The target is a DUF2188 domain-containing protein from Actinomycetes.

Target sequence: MADNAWYWTFEDASGTPVEVSADFAGSTFVDQAEAEAWVGEVFADLAAEGVDSVTLFEGDRKVYGPMSLHA

Starting nanobody, numbered sequentially rather than by an antibody scheme: QVQLQESGGGLVQAGGSLRLSCTTSGRTASDLALSWFRQAPGEEREFVGAIAANSDSTYYADSVKGRFTISRDNAKNTFYLQMNSLKTEDTAVYYCAAKERSSSPRVRGPVYWGQGTQVTVSS

Structure prediction before any mutation:
């Protein structure tokens, strides 16, 4: 059952899902802005765990992505 | 409490440039992660890019990467969105949103919003 929670999925450079550490795994957000502010706060740490891109969802809906973390 | 105010919007021809400002009060700009968003009429809000708290690390949506640059001037408590090579598709109300730096990735704090500034790109 899909919630209306906002969340990210994390992909490596080949587009394969990356399992991130518990500090980042399973994070959900109440709205799009909170999700986006969070990834702006932590994107360097995500990259250190092998994340190359992120994809944003609201429940079952893909909002956008994959979005590269390379600046 | 953090207060944000956008400015610098206006009408610009395609191919042109425009710089938006987001001035903060209540907290220093160095303590804030700041994101830019935009929303065109009848469309969902779209993420544009972000700058991290306490660093110059930035990242951008693919649709604006290479054309837009986010920066911060801590002396003025102001964030900037430099928009180059503008396209008619960039027409939208642009918003800044800020979040205070948290002590860990699991800590959730409030997000503060500006009121928005209109950018119109004509062909």
């Amino acid at each position: 059952m899909a919630d209306n929670a906002w969340y990210w999925t994390f992909e490596d450079a080949s587009g394969t899902p990356v399992e991130v550490s518990a500090d980042f795994a399973g994070s959900t957000f109440v709205d799009q802005a909170e999700a986006e502010a969070w990834v702006g706060e932590v994107f360097a740490d995500l990259a250190a765990e092998g994340v190359d891109s992120v994809t944003l969802f609201e429940g079952d809906r893909k909002v956008y992505g994959p979005m590269s973390l390379h600046a | 409490q953090v207060q944000l105010q956008e400015s610098g919007g206006g009408l610009v021809q395609a191919g042109g440039s425009l710089r938006l400002s987001c001035t903060t009060s209540g907290r220093t700009a160095s303590d804030l992660a700041l994101s830019w968003f935009r929303q065109a009429p009848g469309e969902e809000r779209e993420f544009v890019g972000a700058i991290a708290a306490n660093s110059d690390s930035t990242y951008y949506a693919d649709s604006v990467k290479g054309r837009f640059t986010i920066s911060r001037d801590n002396a003025k408590n102001t964030f900037y969105l430099q928009m180059n090579s503008l396209k008619t598709e960039d027409t939208a109300v642009y918003y800044c949103a800020a979040k205070e730096r948290s002590s860990s990735p699991r800590v959730r704090g409030p997000v503060y919003w500006g009121q928005g500034t209109q950018v119109t790109v004509s062909s």

All structures and outcomes here are computed predictions, and real binding may differ.

## Mutant 1

Problem: What happens when the binder takes S57V in CDR2 and R101N in CDR3?

Solution: The pair is predicted to impair binding. It removes a hydroxyl and a positive charge, but neither the start nor this mutant is placed reliably on the target, so contacts cannot explain the loss.

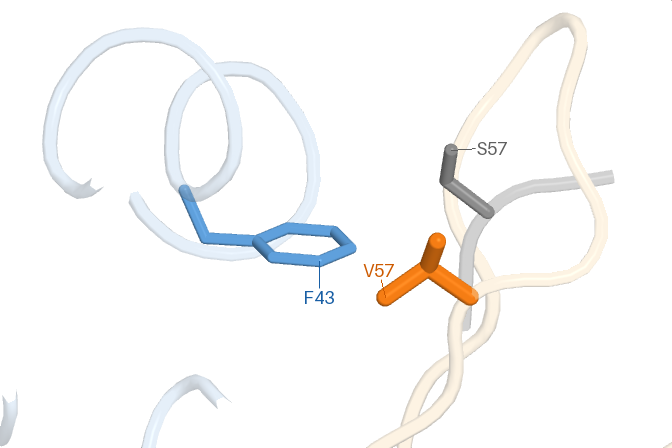
Binder swap S57V with target F43, showing the old side chain in gray, the new in orange and the target in blue. Dashes in these pictures mark polar contacts in a single prediction; some don't hold up in repeat predictions, and the text doesn't count them.

## Mutant 2

Problem: Do Y59R in CDR2 and P105L in CDR3 help the starting design?

Solution: Predicted affinity hardly moves, and neither swap is kept. The mutant does adopt a defined position, with binder R59 against target F43 and M67, and binder L105 against target D23 and F24. These contacts bring no overall advantage.

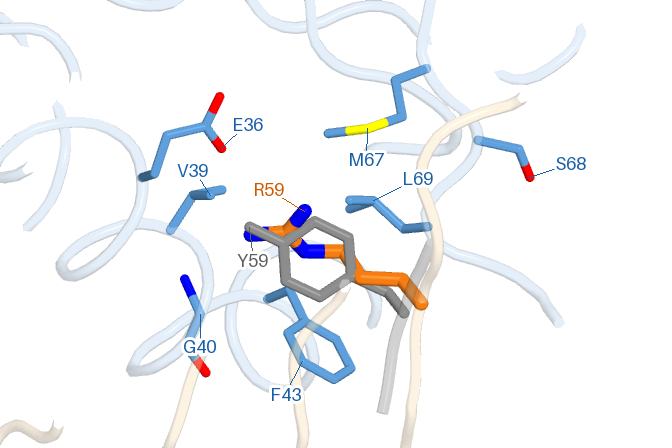
Binder swap Y59R with target F43, M67 and L69.

## Mutant 3

Problem: How does the binder fare with S55G in CDR2 and P105S in CDR3?

Solution: It scores below the start. Both swaps allow more backbone motion, which could make the loops costlier to order, though no dependable model of the complex supports this.

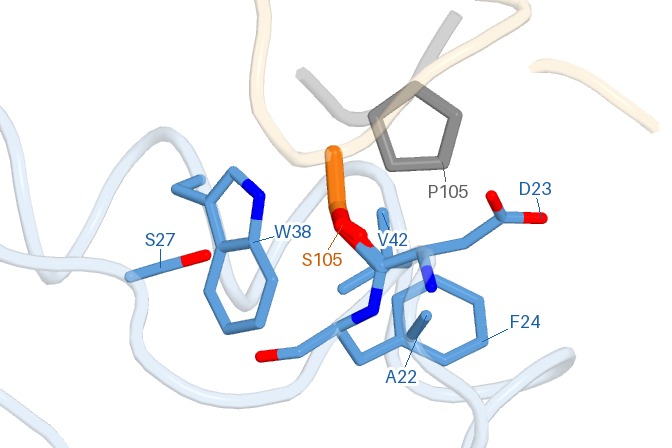
Binder swap P105S with target D23, F24 and W38.

## Mutant 4

Problem: What do Y59H in CDR2 and R108G in CDR3 do?

Solution: Predicted affinity falls. The binder gets a smaller, more polar ring and loses a long cationic side chain, while its placement stays uncertain.

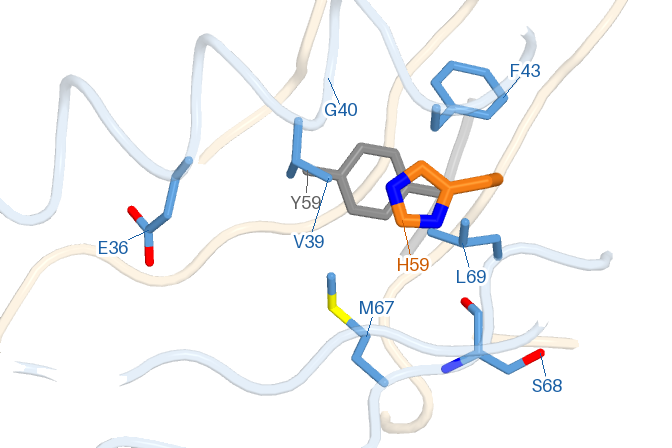
Binder swap Y59H with target F43, M67 and L69.

## Mutant 5

Problem: Does the binder benefit from the added polarity of S35D in CDR1 and A52S in CDR2?

Solution: No, these swaps are predicted to be damaging. Burying a carboxylate or hydroxyl without a partner is costly, but the model is too uncertain to show whether that happens here.

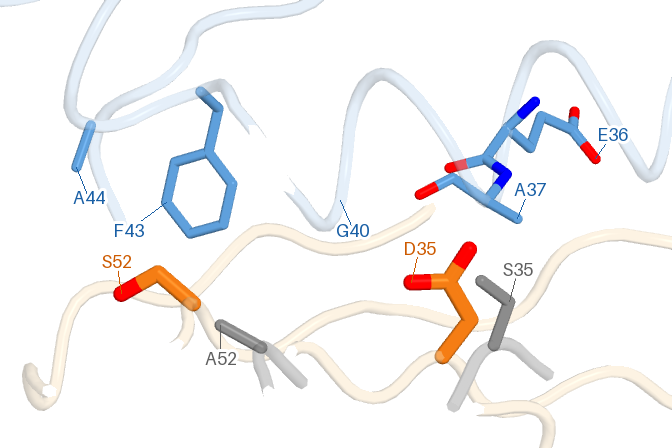
Binder swaps A52S and S35D with target E36, G40 and F43.

## Mutant 6

Problem: What if CDR3 gains two aromatic rings through K99Y and V111Y?

Solution: The mutant scores below the running best, which is still the start. Tyrosine often serves antibody interfaces well, yet these two give the binder no settled position on the target.

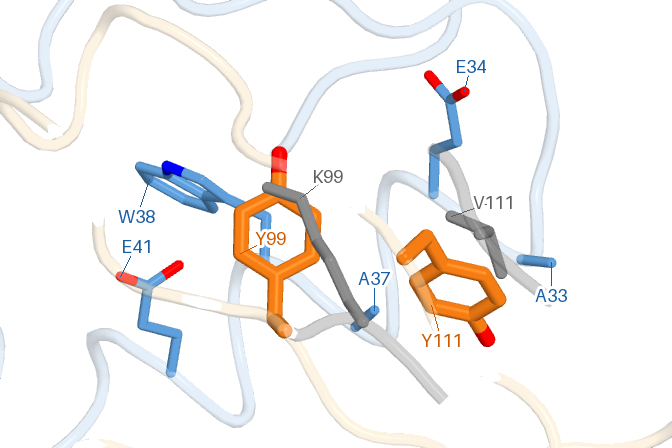
Binder swaps K99Y and V111Y with target E34, A37 and E41.

## Mutant 7

Problem: What follows from A52V, adding bulk to CDR2, and P105G, loosening CDR3?

Solution: Together they are predicted to destabilize the complex. Losing proline's rigidity may contribute, but there are no trustworthy contacts to identify a cause.

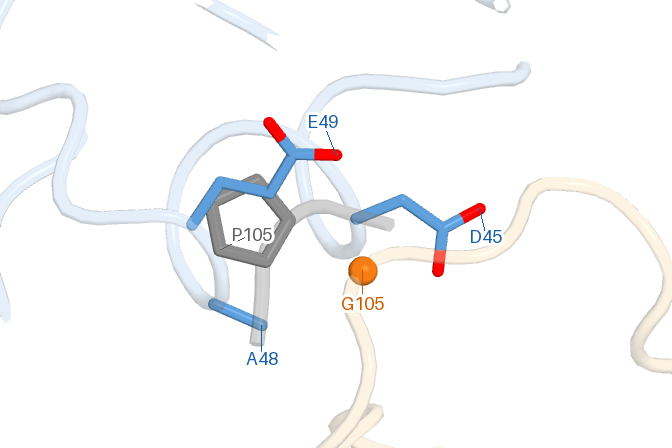
Binder swap P105G with target D45, A48 and E49, the old binder overlaid on the new pose.

## Mutant 8

Problem: How does P105S in CDR3 fare when paired with S57M in CDR2?

Solution: Predicted affinity drops relative to the start, and the binding mode remains unresolved. Both mutants carrying P105S lose ground, which casts suspicion on that swap without isolating it.

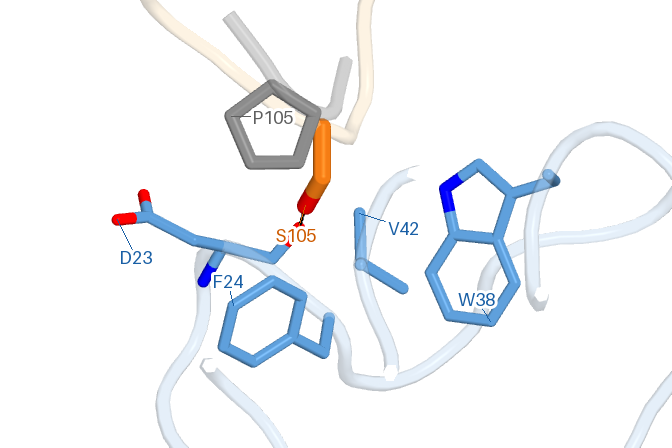
Binder swap P105S with target D23, F24, W38 and V42.

## Mutant 9

Problem: Are the more hydrophobic side chains of T58M in CDR2 and R108L in CDR3 useful?

Solution: They are predicted to impair binding. Extra nonpolar surface generally needs a matching patch to cover, and the model finds no convincing fit.

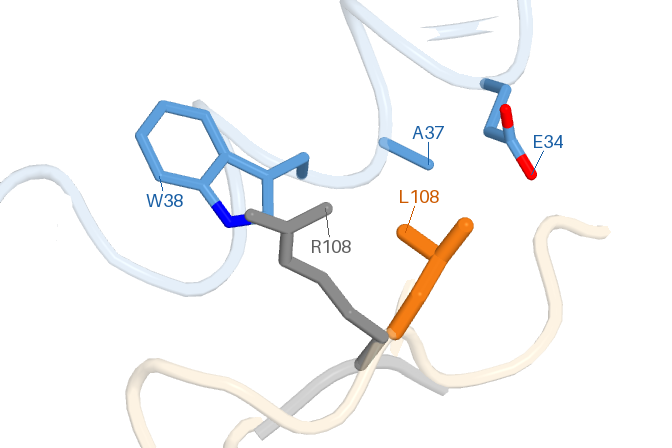
Binder swap R108L with target E34, A37 and W38, the old binder overlaid on the new pose.

## Mutant 10

Problem: What comes of combining S57M in CDR2 with K99Y in CDR3?

Solution: The combination is predicted to be tolerated, scoring about level with the start, and is not kept. The earlier losses involving these swaps may therefore owe more to their partners, P105S and V111Y, although placement is again unreliable.

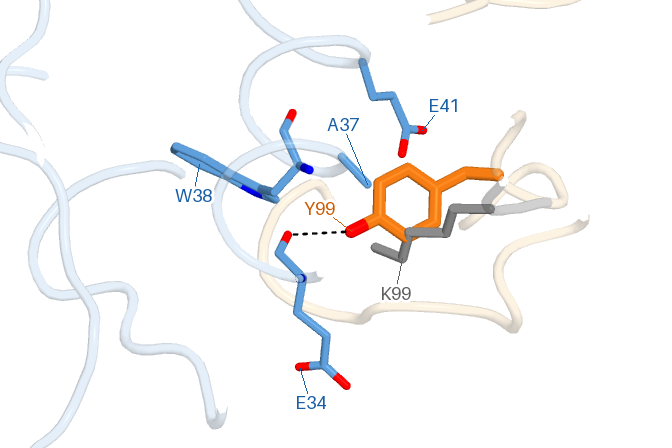
Binder swap K99Y with target E34, A37, W38 and E41.

## Mutant 11

Problem: How do two threonines, S57T in CDR2 and R108T in CDR3, affect the binder?

Solution: The mutant scores below the start, with no clear interface to inspect. Glycine, leucine and threonine at binder position 108 have all accompanied losses, hinting that the arginine is useful.

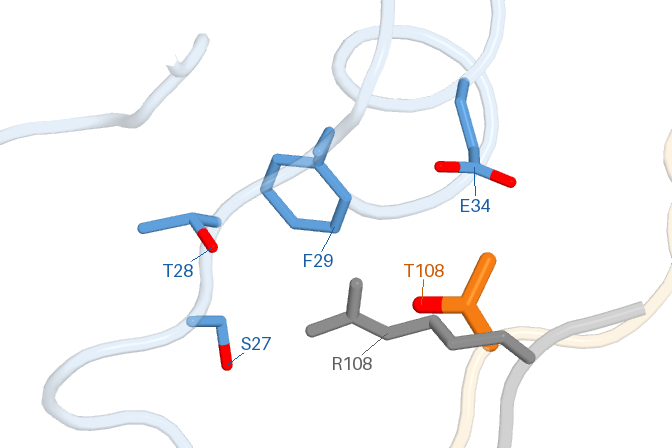
Binder swap R108T with target S27, T28, F29 and E34.

## Mutant 12

Problem: What if S35K and K99H move a positive charge from CDR3 to CDR1?

Solution: The move is predicted to be damaging, so the start remains the running best. Even against an acidic target, the location of a charge may matter, but no reliable contacts confirm this.

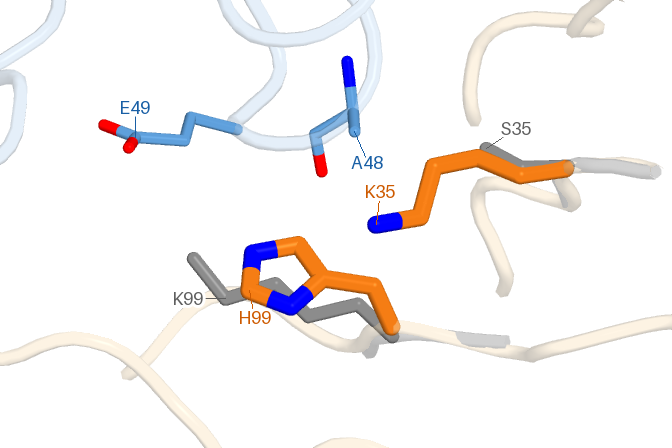
Binder swaps K99H and S35K with target A48 and E49, the old binder overlaid on the new pose.

## Mutant 13

Problem: What do the aliphatic swaps Y59V in CDR2 and V111L in CDR3 bring?

Solution: Predicted affinity rises sharply, and this mutant becomes the running best. The previously unsettled binder now has a defined position. Its V59 rests against target F43 and L69, while its L111 meets E34 and A37 on the target helix.

A compact valine plausibly suits the hydrophobic patch better than tyrosine, and leucine may reach helix surface that the shorter valine cannot. Since the swaps arrive together, neither can take sole credit.

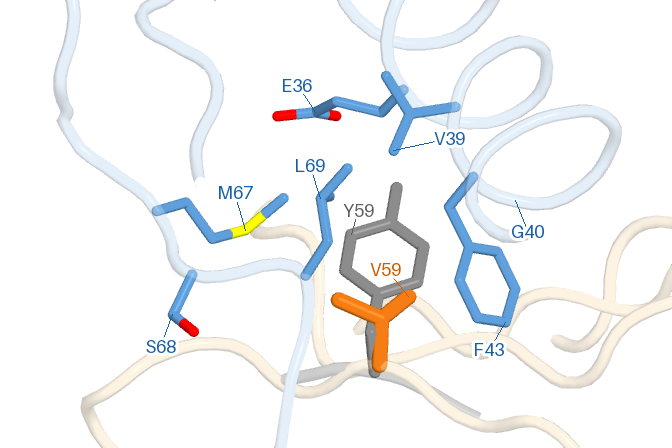
Binder swap Y59V with target F43, M67 and L69.

## Mutant 14

Problem: With V59 and L111 carried forward, what is the effect of A50V in CDR2 and R106Q in CDR3?

Solution: The swaps are predicted to destabilize the complex and are dropped. Binder R106 lies against target D23, forms a salt bridge with it and hydrogen-bonds to the backbone of target A22. The shorter, neutral Q106 makes only a hydrogen bond to D23.

Binder position 50 touches target G40 as either alanine or valine. New packing of binder A33 on target G40 and binder V59 on target M67 does not compensate. The reduced contact at 106 is a plausible cause, though valine's bulk at 50 may also count.

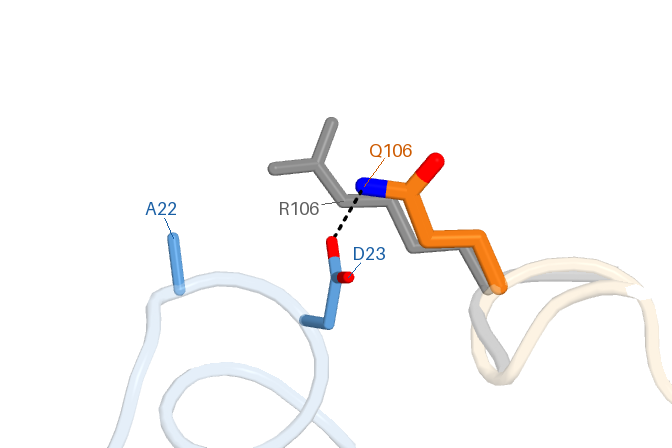
Binder swap R106Q with target A22 and D23.

## Mutant 15

Problem: How does the running best respond to I51R in CDR2 and R106F in CDR3?

Solution: Predicted affinity falls steeply. Binder F106 has no lasting contact with the target, giving up arginine's hold on target A22 and D23. A phenyl ring can neither donate a conventional hydrogen bond nor pair with a carboxylate, which may explain the loss.

Binder position 51 only grazes target G40 and F43 before and after. A new contact between binder Y60 and target A71 does not rescue the mutant.

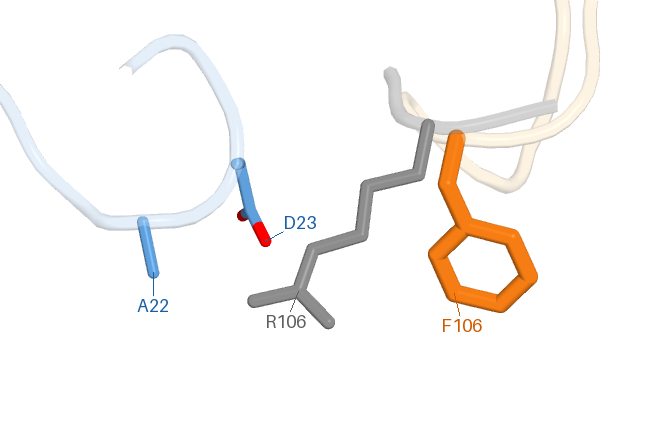
Binder swap R106F with target A22 and D23.

## Mutant 16

Problem: What happens when two binder alanines change, through A33S in CDR1 and A52P in CDR2?

Solution: The pair is predicted to improve binding greatly, and both swaps join the running best. Their partners stay the same, with binder residue 33 against target E41 and binder residue 52 against target F43. Serine may suit the charged neighbor, while proline may stiffen CDR2 and offer its ring to the aromatic side chain.

The contacts that change are in CDR3. Binder P105 gains a hydrogen bond from its backbone to target W38, and binder R106 gains one to the backbone of target A25. R106 also loses its salt bridge to target D23, so its backbone bonds may matter more than that charge pair. The contributions of the two swaps cannot be separated.

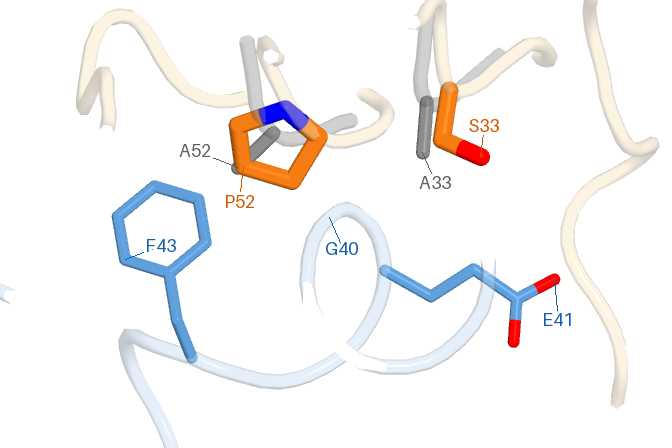
Binder swaps A52P and A33S with target G40, E41 and F43.

## Mutant 17

Problem: How do V59F in CDR2 and L111E in CDR3 fare on this background?

Solution: The mutant scores far below the running best, and the binder shifts on the target. Binder L111 covers target A33, E34 and A37, whereas E111 keeps no stable contact, perhaps because target E34 repels it.

Binder F59 retains valine's partners, target F43 and L69, and adds V39, G40 and M67. Elsewhere, however, binder F37 leaves target E36, binder F47 leaves target M67, and binder K99 loses its salt bridge to target E34. Broader contact at one position can thus accompany a poorer interface overall, and either swap could be responsible.

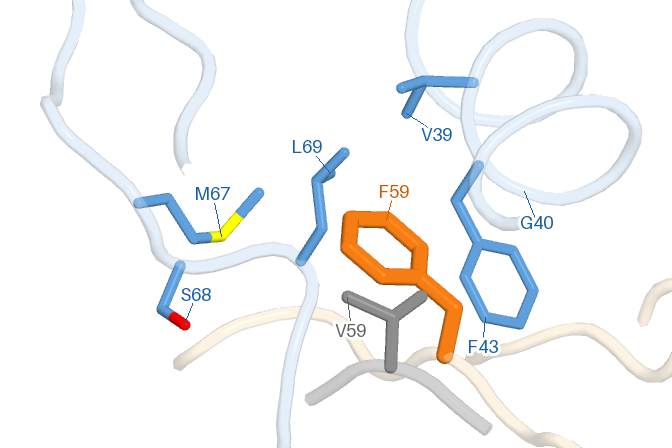
Binder swap V59F with target V39, G40, F43, M67 and L69.

## Mutant 18

Problem: What if V59Y restores the original tyrosine in CDR2, alongside S103G in CDR3?

Solution: This is predicted to impair binding severely, and the running best stands. Binder Y59 adds target V39 and M67 to valine's contacts with F43 and L69. Binder P52 also reaches target E41, and binder R108 hydrogen-bonds to target S27. In exchange, binder F47 loses target M67, binder K99 comes off target A37, and binder R106 loses its bond to the backbone of target A25.

Both aromatic replacements for V59 touch M67 while F47 loses it, suggesting that a large ring crowds this framework residue. Binder position 103 has no persistent target contact in either form, though glycine could still alter the loop.

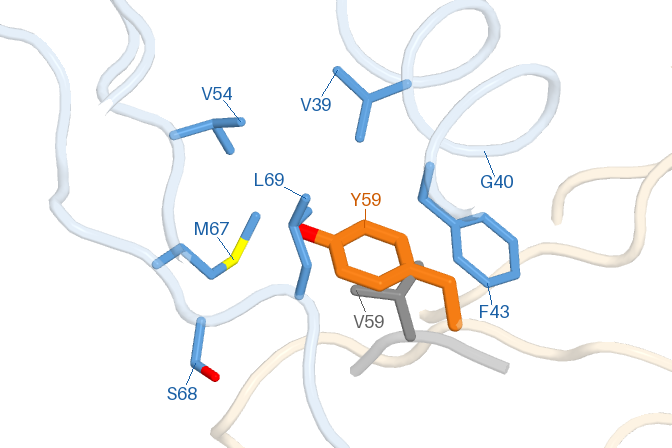
Binder swap V59Y with target V39, F43, M67 and L69.

## What the target wants

The best design overall is mutant 16, carrying A33S, A52P, Y59V and V111L. It scores far above the start and has a confidently predicted interface.

Final sequence: QVQLQESGGGLVQAGGSLRLSCTTSGRTASDLSLSWFRQAPGEEREFVGAIPANSDSTVYADSVKGRFTISRDNAKNTFYLQMNSLKTEDTAVYYCAAKERSSSPRVRGPLYWGQGTQVTVSS

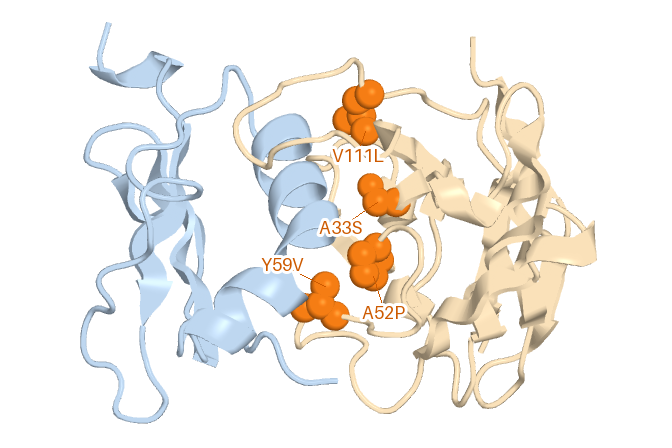
The whole final complex, with the target in pale blue, the binder in pale orange and side chains that differ from the start as orange spheres.

The predictions favor compact side chains around target G40, F43 and L69, supplied by binder A50, P52, S57 and V59. Along the same helix, they favor nonpolar L111 over target A33, E34 and A37, cationic K99 beside target E34, and small, polar S33 against target E41.

The binder's framework contributes too, although no swap tests it. Aromatic F37, F47 and W113 together cover target A33, E36 and M67, and K65 hydrogen-bonds to the backbone of target H70.

For the target loop from A22 to F29, the predictions favor a rigid residue and long hydrogen-bond donors in CDR3. Binder P105 sits against target D23 and F24, R106 reaches the backbone of target A22 and A25, and R108 bonds to the backbone of target T28 while resting on F29.

They disfavor aromatic rings at binder position 59, glutamate or tyrosine at 111, serine or glycine at 105, and replacing the arginine at 106 or 108. Each of these preferences is inferred from swaps made in pairs.